Researcher: The target is a thiol reductase thioredoxin from Sneathia: MTNYEEYLKFGSDSDKEKQVQMLKEINISSKYTDIIKSISSEKNLLIFAEPFCPDCRILVAIVERIRALNPNGINVEYLSREKNFGKLNMLSSDNRIPCVFRVDGIKIKKILEEYPSELEVTDEVKKEYREGKYTDLIIKVLLNALKSE

The starting nanobody, numbered sequentially along its chain, is: QVQLVESGGGSVQAGGSLRLSCAASGNTLSGYLMGWFRQAPGKEREGVAALNGLLGSTYYADSVKGRFTVSLDNAKNTVYLQMNSLKPEDTALYYCAAGKLWDGSGSNPFDGFNYWGQGTQVTVSA

This is the structural model for those sequences.
């Protein structure tokens, strides 16, 4: 299983530093703490991401904060696009990253491709996204996926 | 756009073994959920075993768990059902089926199969 430590190795030392810094800086509201801790039974996420990608760094930072609050209930596996292109091509519309899937035994459910579907993506939105301005939206998408049966 | 053809059925005495094959054409099985189903005369079709072609995970009905094994050979684009310790109640027409990996609604591992083979008969005599 490829965890966050292994994910950090997918990129250069510079990419790793940017990811680690993003994890420190991301502002996550405490209003989600009780909901995250209440997620029962093991929930498994499969995430295609690489540290060179600024959109991936935001998503992974949020995911790791969520996982840290409920490490027994939330499991995350990271796959690089470079070494897993075949799987990404089968699961995604356009091979772009990040992508998030929930895995339940033999079933896979797509949660997120690149950006939340609610966003009309413009250059302005991309800039704001990479600044962390859509963190609450991303958290809500992930929590909806983790709470459903 | 996947086409499925089962083979390997036949007659065997209780306690015996058979291996069913399901050859696929039109697409690679690594992009699908694969399943084996069976239907005895006068009974509803039931799921037997399922395999996620991409992740390799499997699921088995309680009635066959420990006796049957599903596997995928990507090079031959073929899914197998190894049936051991066969019982007369395993007698049925066995179907190979395929479905989309993205069927995330519902928790039933045997839902969401859209492509079906013609079936192969397995008969287990006492």
């Amino acid at each position: 299983m490829t965890n966050y430590e292994e994910y950090l190795k997918f990129g250069s030392d510079s990419d790793k530093e940017k990811q680690v810094q993003m994890l420190k800086e991301i502002n996550i509201s405490s209003k989600y703490t009780d909901i995250i801790k209440s997620i029962s039974s093991e929930k498994n996420l499969l995430i295609f991401a690489e540290p060179f990608c600024p959109d991936c760094r935001i998503l992974v930072a949020i995911v790791e904060r969520i996982r840290a609050l409920n490490p027994n209930g939330i499991n995350v596996e990271y796959l690089s696009r470079e070494k897993n292109f075949g799987k990404l091509n089968m699961l995604s519309s356009d091979n772009r990253i990040p992508c998030v899937f929930r895995v339940d035994g033999i079933k896979i459910k797509k949660i997120l491709e690149e950006y939340p579907s609610e966003l009309e993506v413009t250059d302005e939105v991309k800039k704001e996204y990479r600044e962390g301005k859509y963190t609450d939206l991303i958290i809500k998408v992930l929590l909806n996926a983790l709470k459903s049966e | 756009q996947v086409q499925l053809v089962e083979s390997g059925g036949g007659s065997v005495q209780a306690g015996g073994s058979l291996r069913l094959s399901c050859a696929a054409s039109g697409n690679t099985l690594s992009g699908y959920l694969m399943g084996w189903f069976r239907q005895a005369p006068g009974k509803e079709r039931e799921g037997v075993a399922a395999l996620n072609g991409l992740l390799g995970s499997t699921y088995y009905a309680d009635s066959v768990k420990g006796r049957f094994t599903v596997s995928l050979d990507n090079a031959k684009n073929t899914v197998y059902l190894q049936m051991n310790s066969l019982k007369p109640e395993d007698t049925a027409l066995y179907y190979c089926a395929a479905g989309k990996l993205w069927d995330g609604s519902g928790s039933n591992p045997f839902d969401g199969f859209n492509y079906w083979g013609q079936g192969t008969q397995v008969t287990v005599s006492a």

Where does it sit?

Modeller: Mainly on the target's loop at Gly105 and Ile106, the strand from Lys107 to Lys110, and a helix carrying Lys87, Met90 and Leu91. Every structure and binding effect here is computed and could be mistaken.

Researcher: Is Asp103Arg, in the binder's CDR3, likely to strengthen binding?

Modeller: No, it is predicted to weaken it. Asp103 forms a salt bridge with target Lys107, and with arginine no reliable pose emerges. Setting a positive charge against that lysine probably replaces attraction with repulsion.

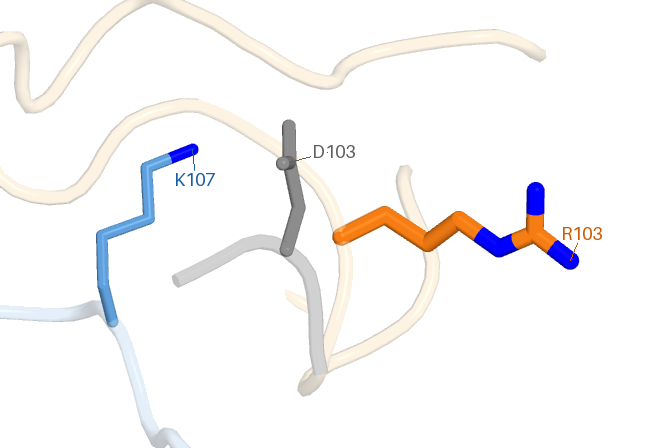
Asp103Arg beside target Lys107, with the old side chain gray, the new one orange and the target blue. Here and below, any dashes link polar atoms that lie close in one sampled model; a bond that most other predictions lack is treated as absent in the text.

Researcher: Suppose Asn52Phe + Trp102Tyr were introduced. What would happen?

Modeller: Binding is expected to weaken. In CDR2, Asn52 packs against target Ile106 and hydrogen-bonds to its backbone, while CDR3's Trp102 rests on target Met90, Leu91 and Lys110. The mutant has no dependable pose. Phenylalanine's side chain cannot make that hydrogen bond, but either mutation could be responsible.

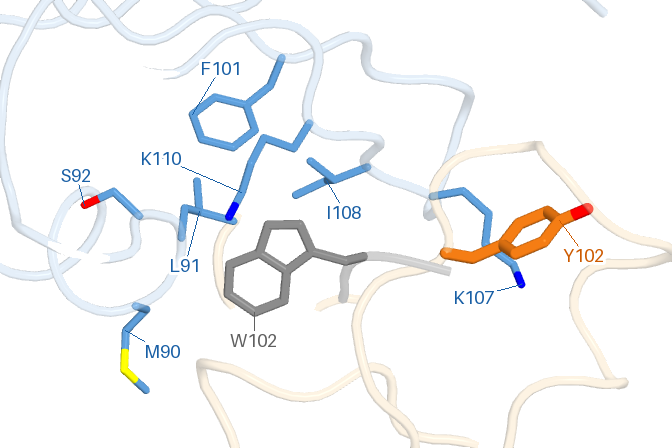
Trp102Tyr overlaid on the earlier pose, near target Met90, Leu91 and Lys110.

Researcher: How would you classify Gly106Phe: enhancing, neutral or detrimental?

Modeller: Enhancing, by prediction, so it becomes the current lead. This CDR3 glycine has no stable contact, whereas the ring lies against target Arg102, Asp104, Lys107, Ile108 and Lys109, probably covering their nonpolar stretches. Binder Trp102 also gains target Phe101 and Ile108, although some contacts go, including the salt bridge from binder Asp103.

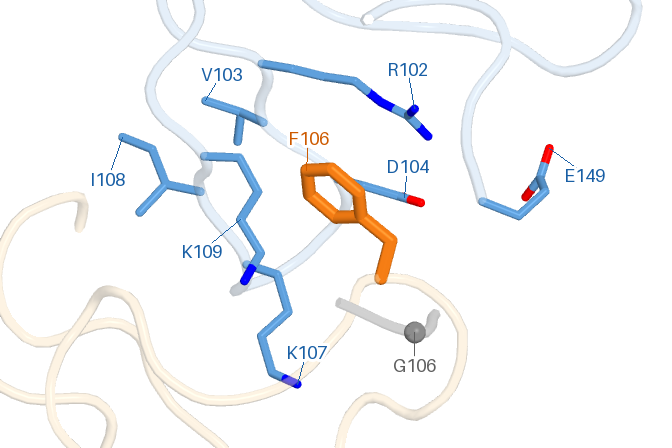
Gly106Phe among target Arg102, Asp104, Lys107, Ile108 and Lys109.

Researcher: Is Gly104Arg likely to tighten binding?

Modeller: No, predicted binding is far weaker. The backbone of binder Gly104 hydrogen-bonds to target Lys109, which arginine only grazes. Binder Trp102 also loses target Phe101 and Ile108. CDR3 may need glycine's small size or flexibility here.

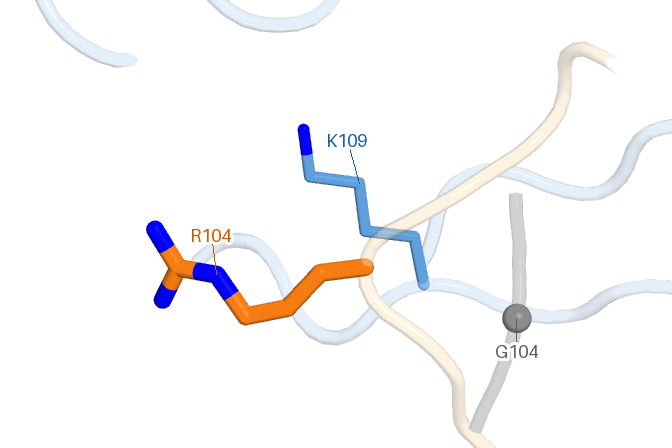
Gly104Arg beside target Lys109.

Researcher: What if Ser105Ala were introduced next door?

Modeller: Modelled binding weakens. Serine has a backbone hydrogen bond with target Lys107, which alanine scarcely reaches. Despite new contacts elsewhere, binder Asn108 loses its hydrogen bond to that lysine and Asp111 its salt bridge. Serine's hydroxyl may help hold the loop in shape.

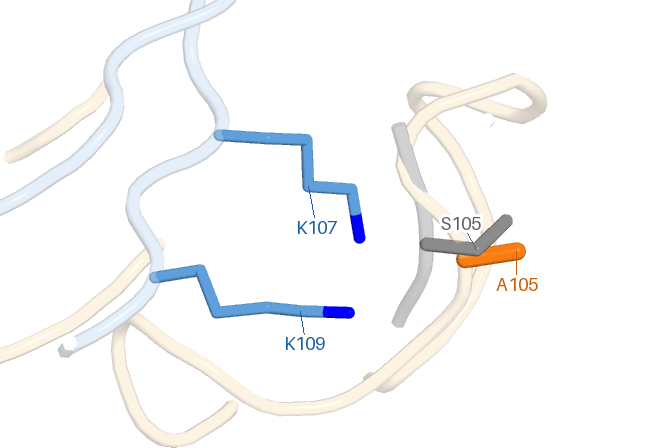
Ser105Ala with target Lys107 and Lys109.

Researcher: Where would you class Leu55Asn + Asp111Lys?

Modeller: As strongly detrimental in the prediction. CDR2's Leu55 packs against target Val103, and CDR3's Asp111 holds target Lys107 by a salt bridge and a backbone hydrogen bond. The mutant finds no convincing pose. Losing a hydrophobic contact and reversing a paired charge could each hurt, and their effects cannot be separated.

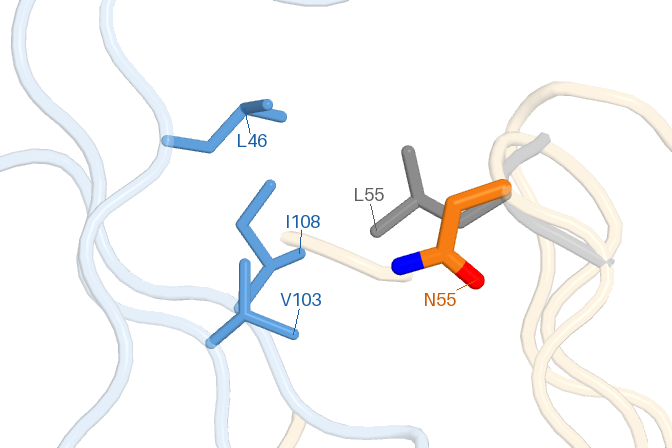
Leu55Asn overlaid on the earlier pose, near target Leu46, Val103 and Ile108.

Researcher: Is Leu54Ala likely to strengthen binding?

Modeller: Yes, that is the prediction, and it is carried forward. This CDR2 leucine touches target Met90 and Leu91; alanine keeps only Leu91. Binder Leu55 regains target Ile108, while binder Trp102 and Gly104 lose backbone hydrogen bonds to target Lys109. A smaller residue may let CDR2 settle better, though the contacts alone do not explain the gain.

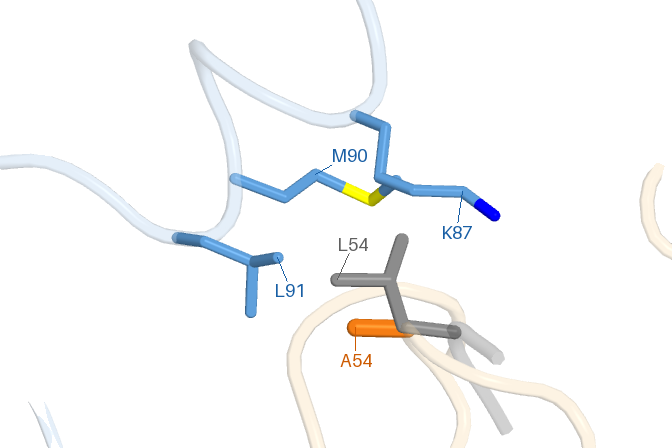
Leu54Ala against target Lys87, Met90 and Leu91.

Researcher: Suppose CDR1 carried Ser30Phe + Gly31Phe. What then?

Modeller: Binding is expected to fall sharply. Ser30 rests against target Met90 and Gly31 brushes it, but neither phenylalanine keeps a steady contact. Two rings may be too much for this edge of the interface, though neither is tested alone.

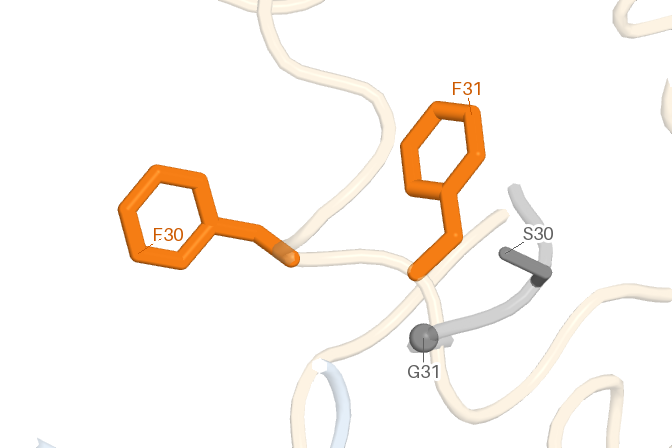
Ser30Phe + Gly31Phe, with no target residue near enough to draw.

Researcher: Is Leu55Phe enhancing, neutral or detrimental?

Modeller: Predicted to be highly detrimental. Leucine fits against target Val103 and Ile108, and phenylalanine leaves no trustworthy pose. Both are hydrophobic, so leucine's branched shape probably matters too.

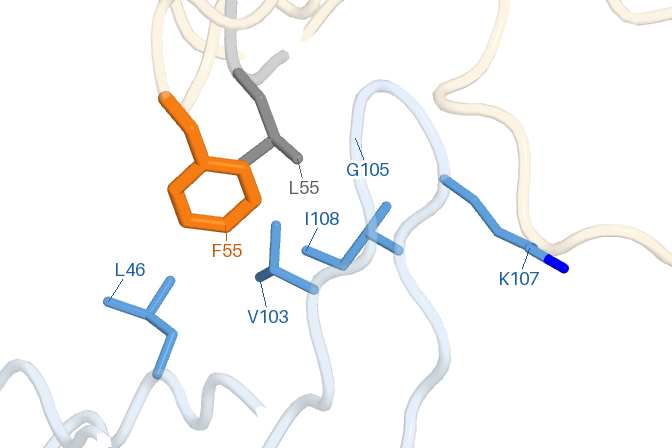
Leu55Phe near target Leu46, Val103 and Ile108.

Researcher: Is Gly104His likely to help binding?

Modeller: No, modelled binding is weaker. In the current lead, binder Gly104 only skims target Lys107, whereas histidine packs against it. The added contact does not account for a loss, but as with arginine, giving up glycine may strain the loop.

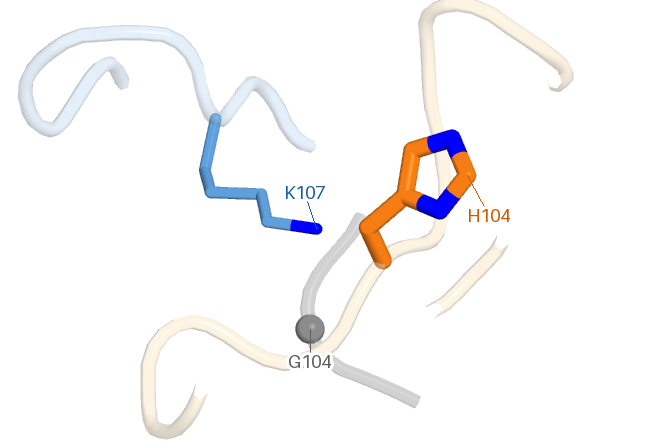
Gly104His beside target Lys107.

Researcher: What would happen with Ser57Phe?

Modeller: A large loss of binding is predicted. CDR2's Ser57 hydrogen-bonds to the backbone of target Gly105 and touches target Ile106. Phenylalanine packs against both, and target Val103, but lacks the hydrogen bond. Binder Leu55 also trades target Val103 and Ile108 for Leu46, suggesting that the ring displaces it.

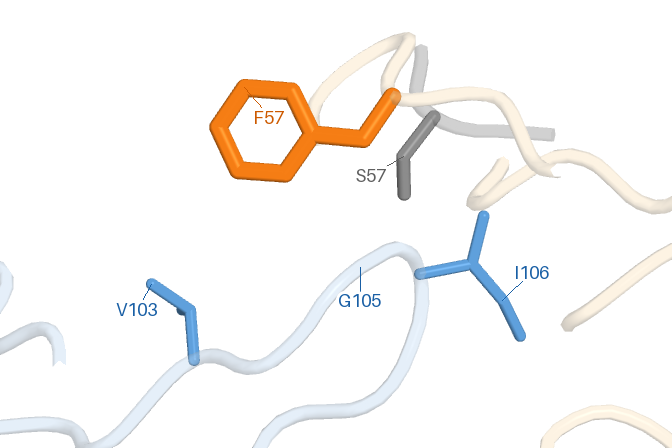
Ser57Phe against target Val103, Gly105 and Ile106.

Researcher: And how would you classify Ser57Arg?

Modeller: The prediction is enhancing, making it the current lead. Like serine, arginine hydrogen-bonds to the backbone of target Gly105 and packs against Ile106. The position evidently accepts a long side chain, perhaps provided it is flexible and can donate that bond. The unchanged contacts leave its advantage over serine unexplained.

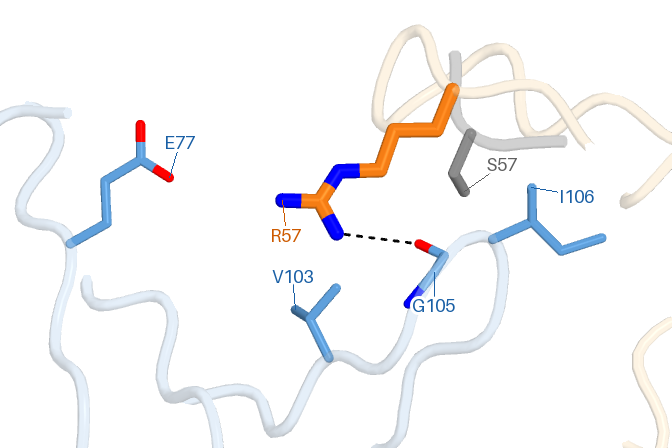
Ser57Arg with target Glu77, Val103, Gly105 and Ile106.

Researcher: Is Leu33Ile + Trp102Phe likely to strengthen binding?

Modeller: Yes, computed binding improves, and both are kept. In CDR1, isoleucine retains leucine's contact with target Ile106 but drops Lys107. Phenylalanine preserves tryptophan's packing against target Leu91, Phe101, Ile108, Lys109 and Lys110, and adds a backbone hydrogen bond to Lys109. The smaller ring may let the backbone approach more closely, but neither mutation can take the credit alone.

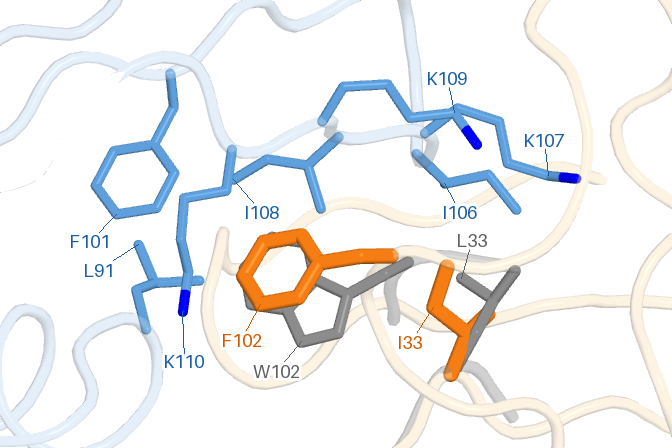
Leu33Ile + Trp102Phe with target Leu91, Phe101, Ile106, Ile108 and Lys109.

Researcher: Suppose Phe106Ala were introduced. What would that do?

Modeller: Binding is expected to weaken greatly. The ring spans target Arg102 to Asp104 and Lys107 to Lys109, while alanine reaches only Asp104. Binder Phe102 and Gly104 lose their backbone hydrogen bonds to target Lys109, and binder Ile33 leaves target Ile106. The ring appears to anchor its neighbours as well.

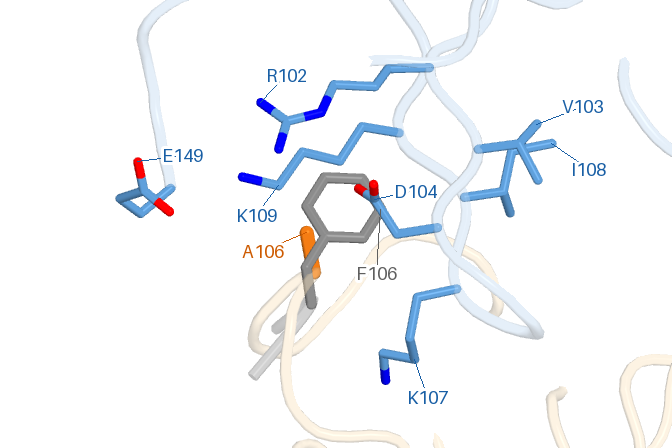
Phe106Ala among target Arg102, Asp104, Lys107 and Lys109.

Researcher: How would you classify Gly104Asp + Ser105Asn?

Modeller: Detrimental, as modelled. Aspartate touches target Lys109 and asparagine just brushes target Lys107, but the backbone hydrogen bonds that glycine and serine make to those lysines disappear. So does the one from binder Phe102. Binder Asp103 regains its salt bridge with target Lys107, apparently without compensating. Either mutation could be disturbing the loop.

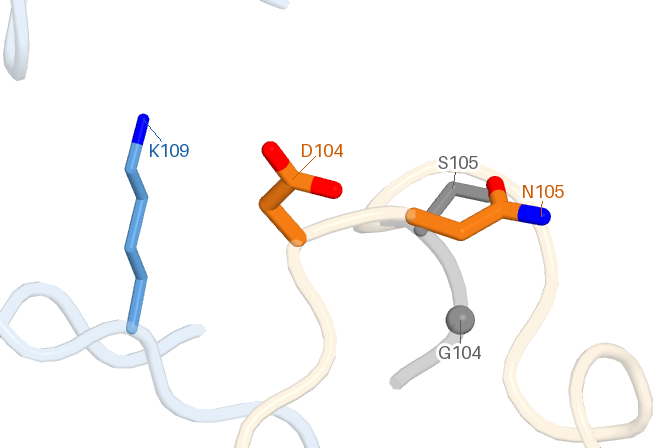
Gly104Asp + Ser105Asn near target Lys109.

Researcher: Which design comes out best overall?

Modeller: The one carrying Leu33Ile + Leu54Ala + Ser57Arg + Trp102Phe + Gly106Phe. It is predicted to bind far better than the start, with a confidently modelled interface: QVQLVESGGGSVQAGGSLRLSCAASGNTLSGYIMGWFRQAPGKEREGVAALNGALGRTYYADSVKGRFTVSLDNAKNTVYLQMNSLKPEDTALYYCAAGKLFDGSFSNPFDGFNYWGQGTQVTVSA

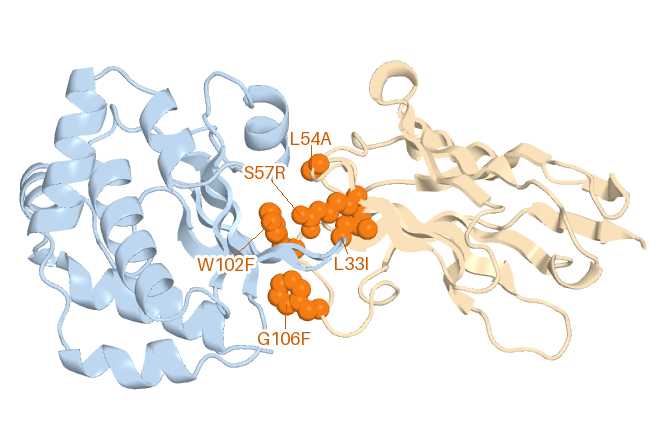
The final complex, with the target pale blue, the binder pale orange and the mutated side chains as orange spheres.

Researcher: What does this target want from a binder?

Modeller: The predictions favor two aromatic anchors in CDR3: binder Phe106 across the target's strands around Arg102 and Lys107, and binder Phe102 against target Leu91, Phe101 and Ile108. Between them, binder Gly104 and Ser105 make backbone hydrogen bonds to the target's lysines, and acidic binder Asp111 pairs with target Lys107.

In CDR2, they favor a small residue at 54, leucine at 55 against target Val103 and Ile108, and hydrogen-bond donors at 52 and 57 facing the target's loop backbone. Binder Ile33, Tyr59 and Pro109 add packing around target Ile106.

They argue against positive charge facing target Lys107, replacing binder Gly104 or Ser105, shrinking binder Phe106, and putting phenylalanine at binder 55, 57, or 30 and 31 together.